# Mutating a nanobody against a PemK-like toxin

The target is a PemK-like, MazF-like toxin of a type II toxin-antitoxin system from Burkholderiales.

Target sequence: MAAPSKDGRIQPGCTLLIPSGPNGKSHLFVVVMDSRVINGQEHLLLASFSTVKKDLPHDKTCLVKANEHPFVHVESFVSYSQLRSETVEHVLARLDDGVFTVKSAISTTLLARIKAGLTAGRVPRYIKDDWGV

Starting nanobody, numbered sequentially along the chain: QVQLVESGGGLVQAGGSLRLSCAASGFTSNIHSVWWYRQAPGKEREWVAAINISGSTKWYADSVKGRFTISRDNAKNTVYLQMNSLKPEDTAVYYCNVDELLEAFSFIDYWGQGTQVTVSA

Here is the predicted structure of the unmutated complex.
Amino acid sequence: MAAPSKDGRIQPGCTLLIPSGPNGKSHLFVVVMDSRVINGQEHLLLASFSTVKKDLPHDKTCLVKANEHPFVHVESFVSYSQLRSETVEHVLARLDDGVFTVKSAISTTLLARIKAGLTAGRVPRYIKDDWGV
Amino acid sequence: QVQLVESGGGLVQAGGSLRLSCAASGFTSNIHSVWWYRQAPGKEREWVAAINISGSTKWYADSVKGRFTISRDNAKNTVYLQMNSLKPEDTAVYYCNVDELLEAFSFIDYWGQGTQVTVSA
Repeated sequence: MAAPSKDGRIQPGCTLLIPSGPNGKSHLFVVVMDSRVINGQEHLLLASFSTVKKDLPHDKTCLVKANEHPFVHVESFVSYSQLRSETVEHVLARLDDGVFTVKSAISTTLLARIKAGLTAGRVPRYIKDDWGV
Repeated sequence: QVQLVESGGGLVQAGGSLRLSCAASGFTSNIHSVWWYRQAPGKEREWVAAINISGSTKWYADSVKGRFTISRDNAKNTVYLQMNSLKPEDTAVYYCNVDELLEAFSFIDYWGQGTQVTVSA
């Protein structure tokens, strides 16, 4: 097994602001764990947050309090159903050309809670298979 | 529409201080996190400090913690970076960056044009 990437921008707990289509909108993603090789290419596992809204159901596996990160303004939750697996090559290329933006890392405590939730959250089957969670 | 103008850069000797300003205009009622980034020649752009909209919570990169202080004056729509104990490795173009929150967890980010900071040995 090849060693995980050592690039400091994609270590567990790092966050990236990633465009979500042509509309100029972006979303924040957290690198959840060390990169791993999947189908011959090195990949990152990325998790996002969503705002807790009154009277709407949400995944309660990992709740995030306001100001635990600059992007978490109000109580939020980790969106395990929207976990993404992306190649390291693609992510680094988009960081190098400025399309993705590095934001501050999450705390080690929050990272540990996110990782613990991988077994209990609503994780897509292909992510479970590829990442052994 | 949204405009960010940095100022306060310049030439300073190692150990000196500078105060950068980021004047913002065109913001409405949207929630914003405000960041300072820097980029030295031949290096990747890196964040150094961030502040939440109320100014109550601040974040710093390890490389500047204890030397730099971020603050904001909401009456003036201005964010400041007080840089003390400057080192030659702090030499960079410093950029202001603002993230405008839309609905859900969707953001639009804005960048200023930057202000040069040069720290001589």

All structures and changes in binding described here come from computation, not from measurement.

## 1. What happens on changing serine 54 to isoleucine and aspartate 99 to glycine?

The pair is predicted to be severely damaging, and no reliable pose emerges. Ser54 in CDR2 has no steady contact, whereas Asp99 in CDR3 lies against the target's Phe71 and forms a salt bridge with its Lys103. Glycine can do neither, which makes it the likelier cause, though the mutations are not tested separately.

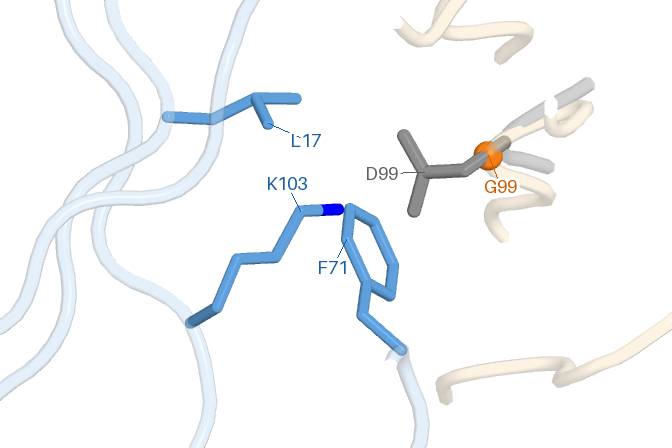
Aspartate 99 to glycine near Leu17, Phe71 and Lys103, with the old side chain in gray, the new in orange and target residues in blue. Only one of the repeated predictions is pictured each time, with dashes for its possible hydrogen bonds; the text goes by what most predictions agree on, which may be fewer bonds.

## 2. How does isoleucine 31 to threonine fare?

This mutant is predicted to bind more weakly than the starting design, which remains the current lead. Neither side chain at this CDR1 position touches the target consistently, so the contacts do not explain the loss.

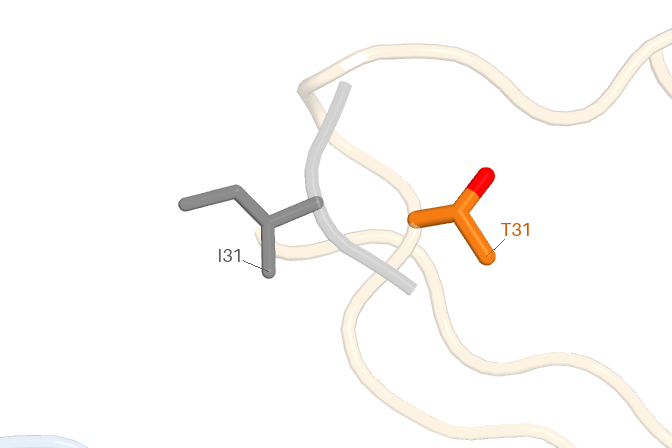
Isoleucine 31 to threonine, with the old binder laid onto the new pose and no target residue close enough to draw.

## 3. What does phenylalanine 107 to serine do?

It is predicted to weaken binding sharply, leaving the pose uncertain. Phe107 in CDR3 pairs backbone to backbone with the target's Ser26 and rests against its Phe71. Serine keeps the same backbone groups, so the missing aromatic ring is the probable cause.

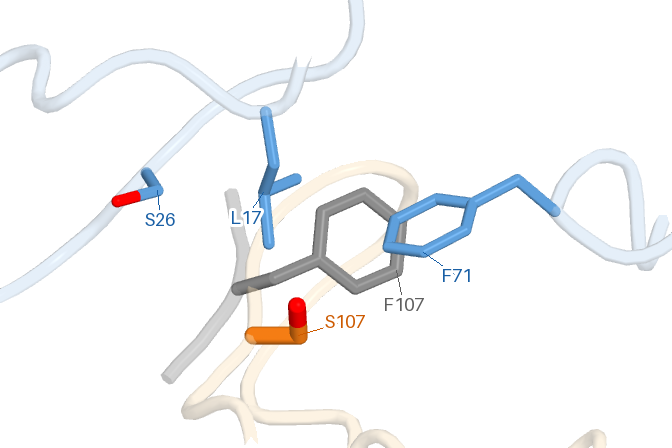
Phenylalanine 107 to serine, beside target Leu17, Ser26 and Phe71.

## 4. What about tryptophan 59 to leucine, asparagine 97 to glycine and phenylalanine 105 to tyrosine?

The modelled interface deteriorates greatly, with no dependable pose. In the current lead, Trp59 in CDR2 covers the target's Asn67, His69 and Pro70. In CDR3, Asn97 hydrogen-bonds to target Lys103, and Phe105 nestles among target Phe49, Ser50, Phe71 and Val72. A smaller cover, a lost hydrogen bond or a hydroxyl in a largely nonpolar site could each contribute.

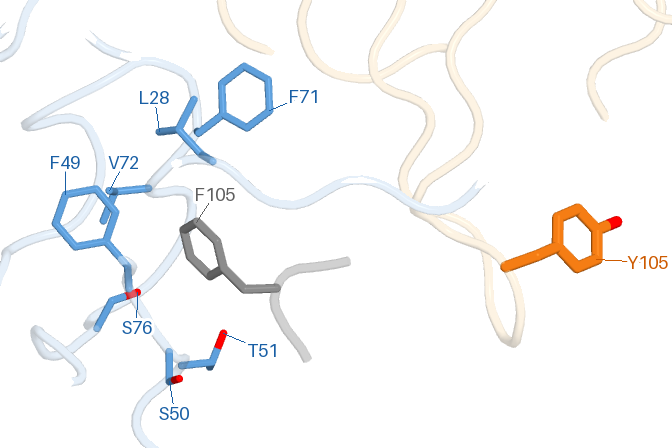
Phenylalanine 105 to tyrosine, laid onto the earlier pose near target Phe49, Ser50, Phe71 and Val72.

## 5. What comes of serine 54 to isoleucine, serine 106 to aspartate and isoleucine 108 to arginine?

Together they are predicted to strengthen binding, and this mutant becomes the current lead. In CDR3, Ser106 and Ile108 only graze the target, but Asp106 hydrogen-bonds to its His27 and Arg108 to the backbone of its Asn23. Ile54 reaches the target's His73, and the binder's Phe105 gains a backbone hydrogen bond to His27.

Polar side chains plausibly suit this edge of the site, though no single mutation can be credited. Isoleucine 54 is evidently acceptable here, which adds to the suspicion on glycine 99 in the first mutant.

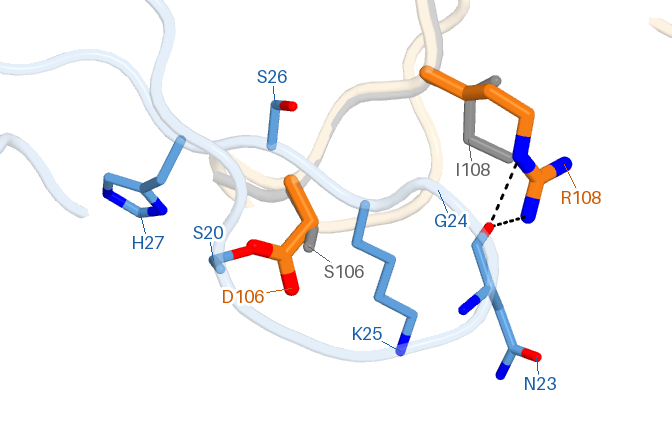
Serine 106 to aspartate and isoleucine 108 to arginine, near target Ser20, Asn23, Gly24 and His27.

## 6. What is the effect of aspartate 99 to arginine?

On its own, it is predicted to be highly damaging, and the binder finds no convincing pose. Asp99 touches the target's Phe71 and pairs with its Lys103. Arginine would bring a longer, positive side chain up to that lysine. Taken with the glycine mutant, this suggests that the salt bridge matters.

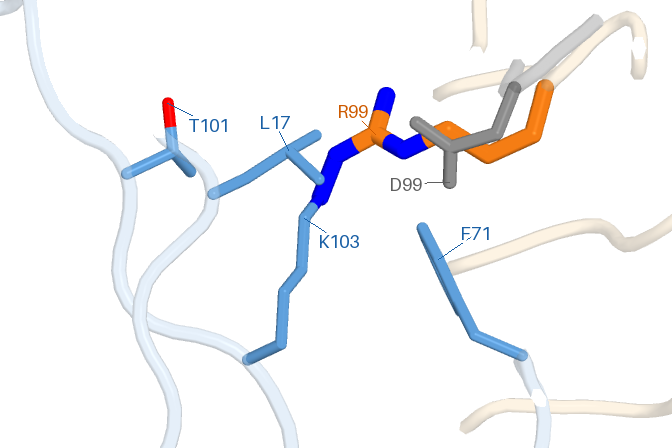
Aspartate 99 to arginine, near target Phe71, Thr101 and Lys103.

## 7. How does the binder respond to aspartate 109 to tyrosine?

The mutant is predicted to bind far more weakly, without a trustworthy pose. Asp109 in CDR3 sits against the target's Leu17. An aromatic ring might seem a good partner for leucine, but there may be too little room for one here.

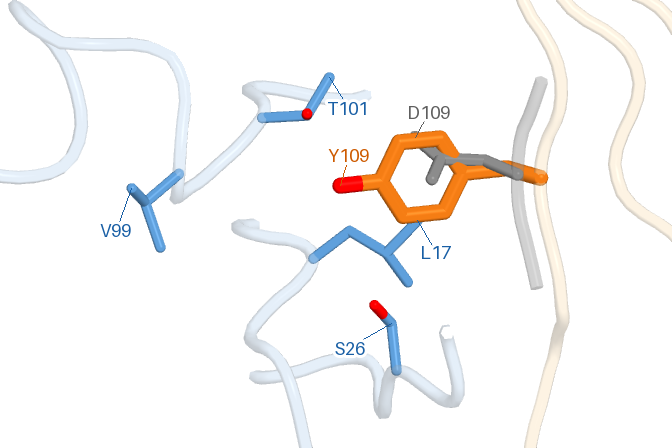
Aspartate 109 to tyrosine, near target Leu17, Ser26, Val99 and Thr101.

## 8. What follows from phenylalanine 105 to tryptophan?

The modelled interface deteriorates markedly. Tryptophan keeps most of phenylalanine's contacts, trades packing on the target's His27 for Leu28, and adds a hydrogen bond to its Ser76. Elsewhere, despite some new packing, the binder's Trp35 and Asn52 lose touch with target Pro70, and Ile54 leaves target His73. The larger ring may fit only by shifting the rest of the nanobody.

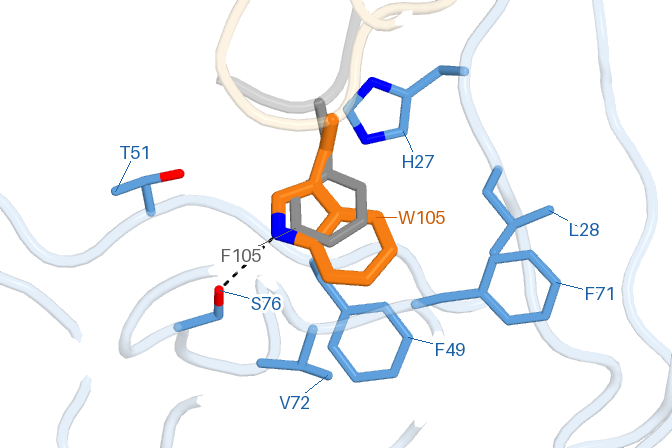
Phenylalanine 105 to tryptophan, among target His27, Leu28, Phe49, Phe71, Val72 and Ser76.

## 9. What results from alanine 104 to glycine and aspartate 109 to glycine?

These CDR3 mutations are predicted to be advantageous, and both pass into the current lead. Ala104 makes a backbone hydrogen bond to the target's Thr51, which Gly104 merely brushes. Gly109 gives up packing on target Leu17 and lies lightly against Gly24. The binder's Asn52 and Ile54 also lose their contacts with target Pro70 and His73, respectively.

The contacts therefore do not account for the gain. Glycine may let the loop settle with less strain, or it may help to remove a charge from beside Leu17.

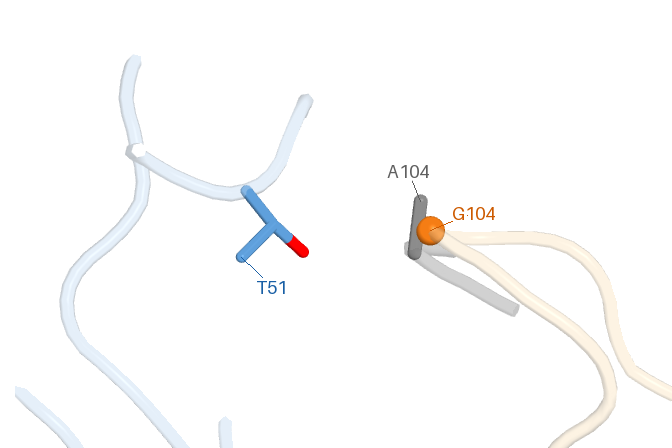
Alanine 104 to glycine, beside target Thr51.

## 10. Where does phenylalanine 105 to methionine lead?

It is predicted to bind more tightly and takes over as the current lead. Methionine retains the backbone hydrogen bond to the target's His27 and the packing on Phe49, Ser50 and Val72. It adds Thr51 while no longer packing on His27, Phe71 or Ser76, and the binder's Asp106 loses a hydrogen bond to target Ser20.

A flexible, nonpolar chain probably fits this pocket better than a rigid ring, which agrees with the results for the bulkier tryptophan and the tyrosine-containing mutant.

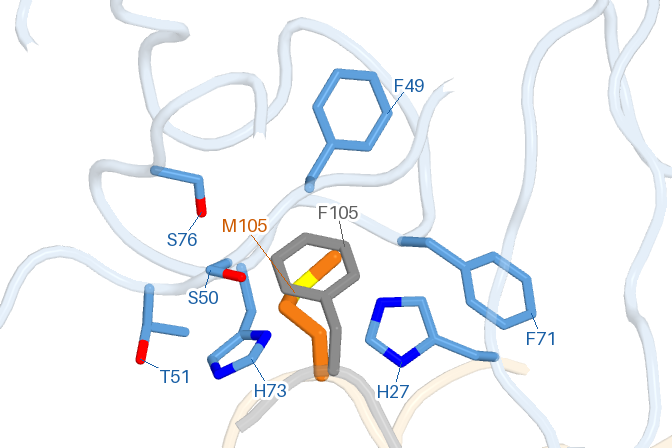
Phenylalanine 105 to methionine, among target His27, Phe49, Ser50, Thr51 and Phe71.

## 11. What about histidine 32 to asparagine, glycine 104 to serine and phenylalanine 107 to serine?

This combination is predicted to weaken binding. His32 in CDR1 hydrogen-bonds to the backbone of the target's Pro70 and packs against its His73; Asn32 touches Phe71 instead, while the binder's Ser33 takes up the Pro70 bond. Ser104 makes only a glancing contact.

Ser107 keeps the backbone pairing with target Ser26, adds another hydrogen bond there and still reaches Phe71. However, the binder's Trp35 loses target Phe71, and Met105 loses Thr51 and Val72. The new polar contacts apparently fail to compensate for looser packing.

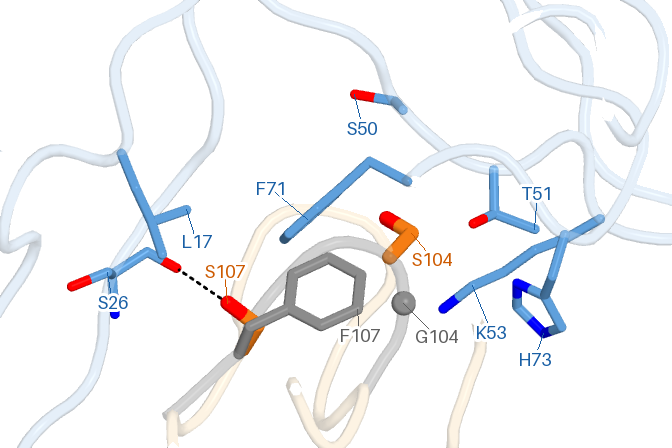
Phenylalanine 107 to serine and glycine 104 to serine, near target Ser26, Thr51, Phe71 and His73.

## 12. What happens with leucine 101 to glycine, leucine 102 to methionine and glycine 104 to lysine?

The three CDR3 mutations are predicted to be very damaging, and no credible pose remains. In the current lead, Leu101 leans on the target's His73 and Leu102 on its Lys25, while Gly104 skims Thr51 and His73. Removing a leucine side chain or crowding position 104 could be responsible, but their effects cannot be separated.

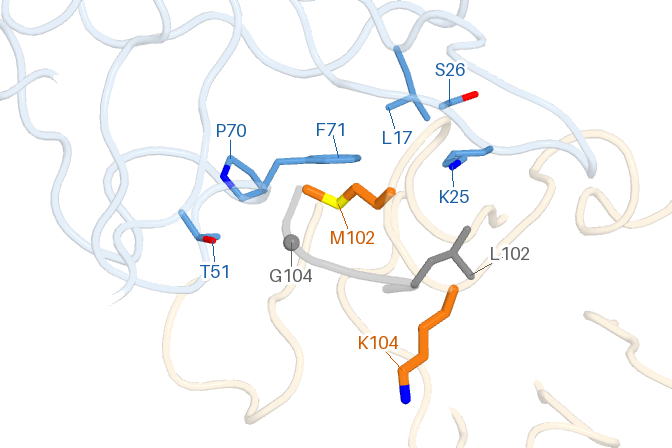
Leucine 102 to methionine and glycine 104 to lysine, laid onto the earlier pose near target Lys25, Ser26, Thr51 and Phe71.

## 13. How do asparagine 52 to serine, leucine 102 to glutamate and phenylalanine 107 to leucine fare?

Predicted binding is much weaker, and the pose becomes unreliable. Asn52 in CDR2 hydrogen-bonds to the target's Asn67, which serine may be too short to reach. Glutamate could in principle pair with target Lys25, but it replaces a leucine that packs there. Leu107 lacks the ring that meets target Phe71. Any of these may contribute.

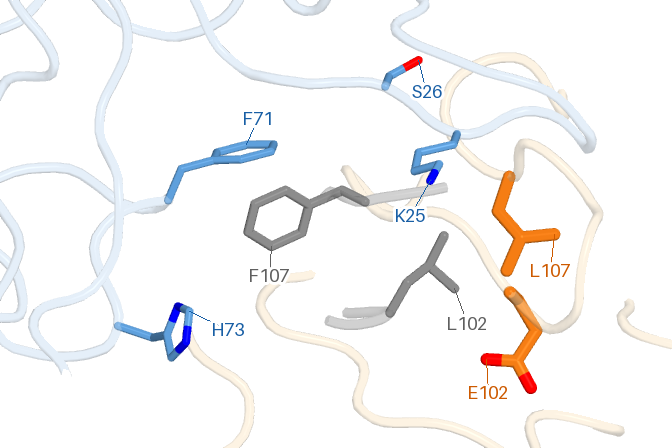
Phenylalanine 107 to leucine and leucine 102 to glutamate, laid onto the earlier pose near target Lys25, Ser26, Phe71 and His73.

## 14. What is the effect of asparagine 52 to aspartate and glycine 104 to alanine?

The modelled interface deteriorates substantially. Asp52 loses the hydrogen bond to the target's Asn67 and finds no lasting contact, perhaps because aspartate's side chain cannot donate a hydrogen bond. Ala104, like glycine, only grazes target Thr51. Since earlier leads carry alanine there, position 52 is the stronger suspect.

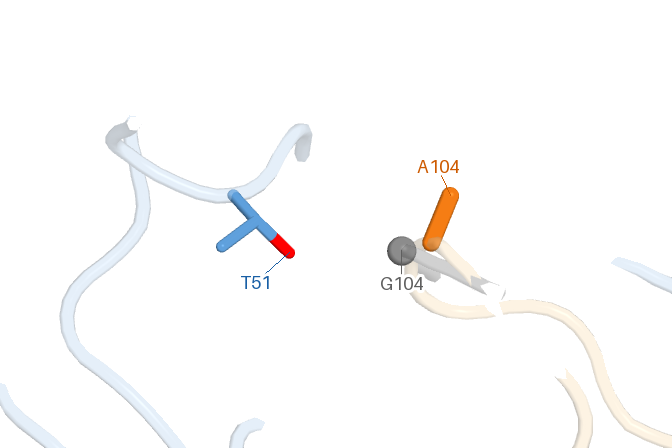
Glycine 104 to alanine, beside target Thr51.

## 15. What comes of asparagine 52 to tryptophan, glycine 104 to leucine and arginine 108 to asparagine?

This mutant is predicted to bind much more weakly. Trp52 packs against the target's Asn67 and Pro70 but forfeits the hydrogen bond. Asn108 loses arginine's bond to the backbone of target Asn23, and Leu104 makes no firmer contact than glycine. Some packing appears elsewhere, but the binder's Trp35, Trp47 and Met105 lose target Pro70, Ser104 and Thr51, respectively. Added bulk seems a poor substitute for these hydrogen bonds.

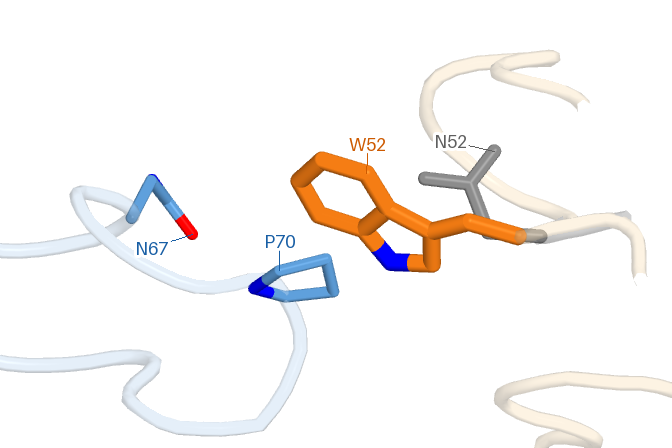
Asparagine 52 to tryptophan near target Asn67 and Pro70, with the old binder laid onto the new pose.

## Which design comes out best?

The tenth mutant does, carrying Ile54, Gly104, Met105, Asp106, Arg108 and Gly109. Its interface is modelled with confidence, and it is predicted to bind far more tightly than the starting nanobody.

Final sequence: QVQLVESGGGLVQAGGSLRLSCAASGFTSNIHSVWWYRQAPGKEREWVAAINIIGSTKWYADSVKGRFTISRDNAKNTVYLQMNSLKPEDTAVYYCNVDELLEGMDFRGYWGQGTQVTVSA

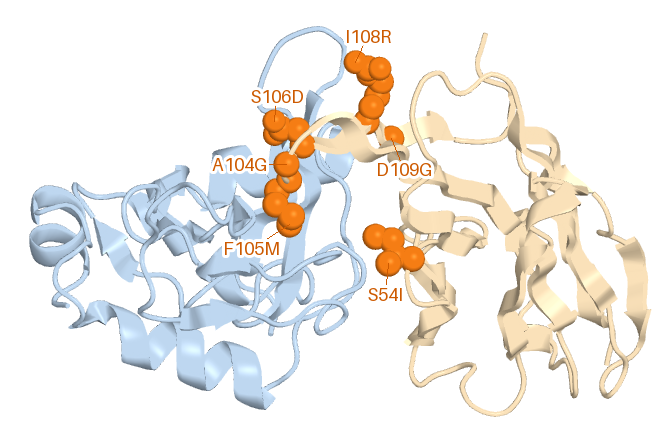
The final complex, with the target in pale blue, the binder in pale orange and side chains that differ from the start as orange spheres.

## What does this target want from a binder?

The predictions favor a CDR3 that runs along the target's Ser26 and His27 with backbone hydrogen bonds. They favor flexible, nonpolar methionine at binder position 105, against target Phe49, Ser50, Thr51 and Val72, and phenylalanine at 107 against target Phe71. Target Lys103 is best met by the binder's negatively charged Asp99, with hydrogen bonds from Asn97 and Tyr37. Binder Trp35, never mutated, spans target Pro70, Phe71, Lys103 and Ser104.

On evidence from combined mutations, the predictions also favor asparagine at binder position 52, polar side chains at 106 and 108, and glycine at 104 and 109. They disfavor a positive charge at 99, large rings such as tryptophan at 105 or tyrosine at 109, and loss of the ring at 107.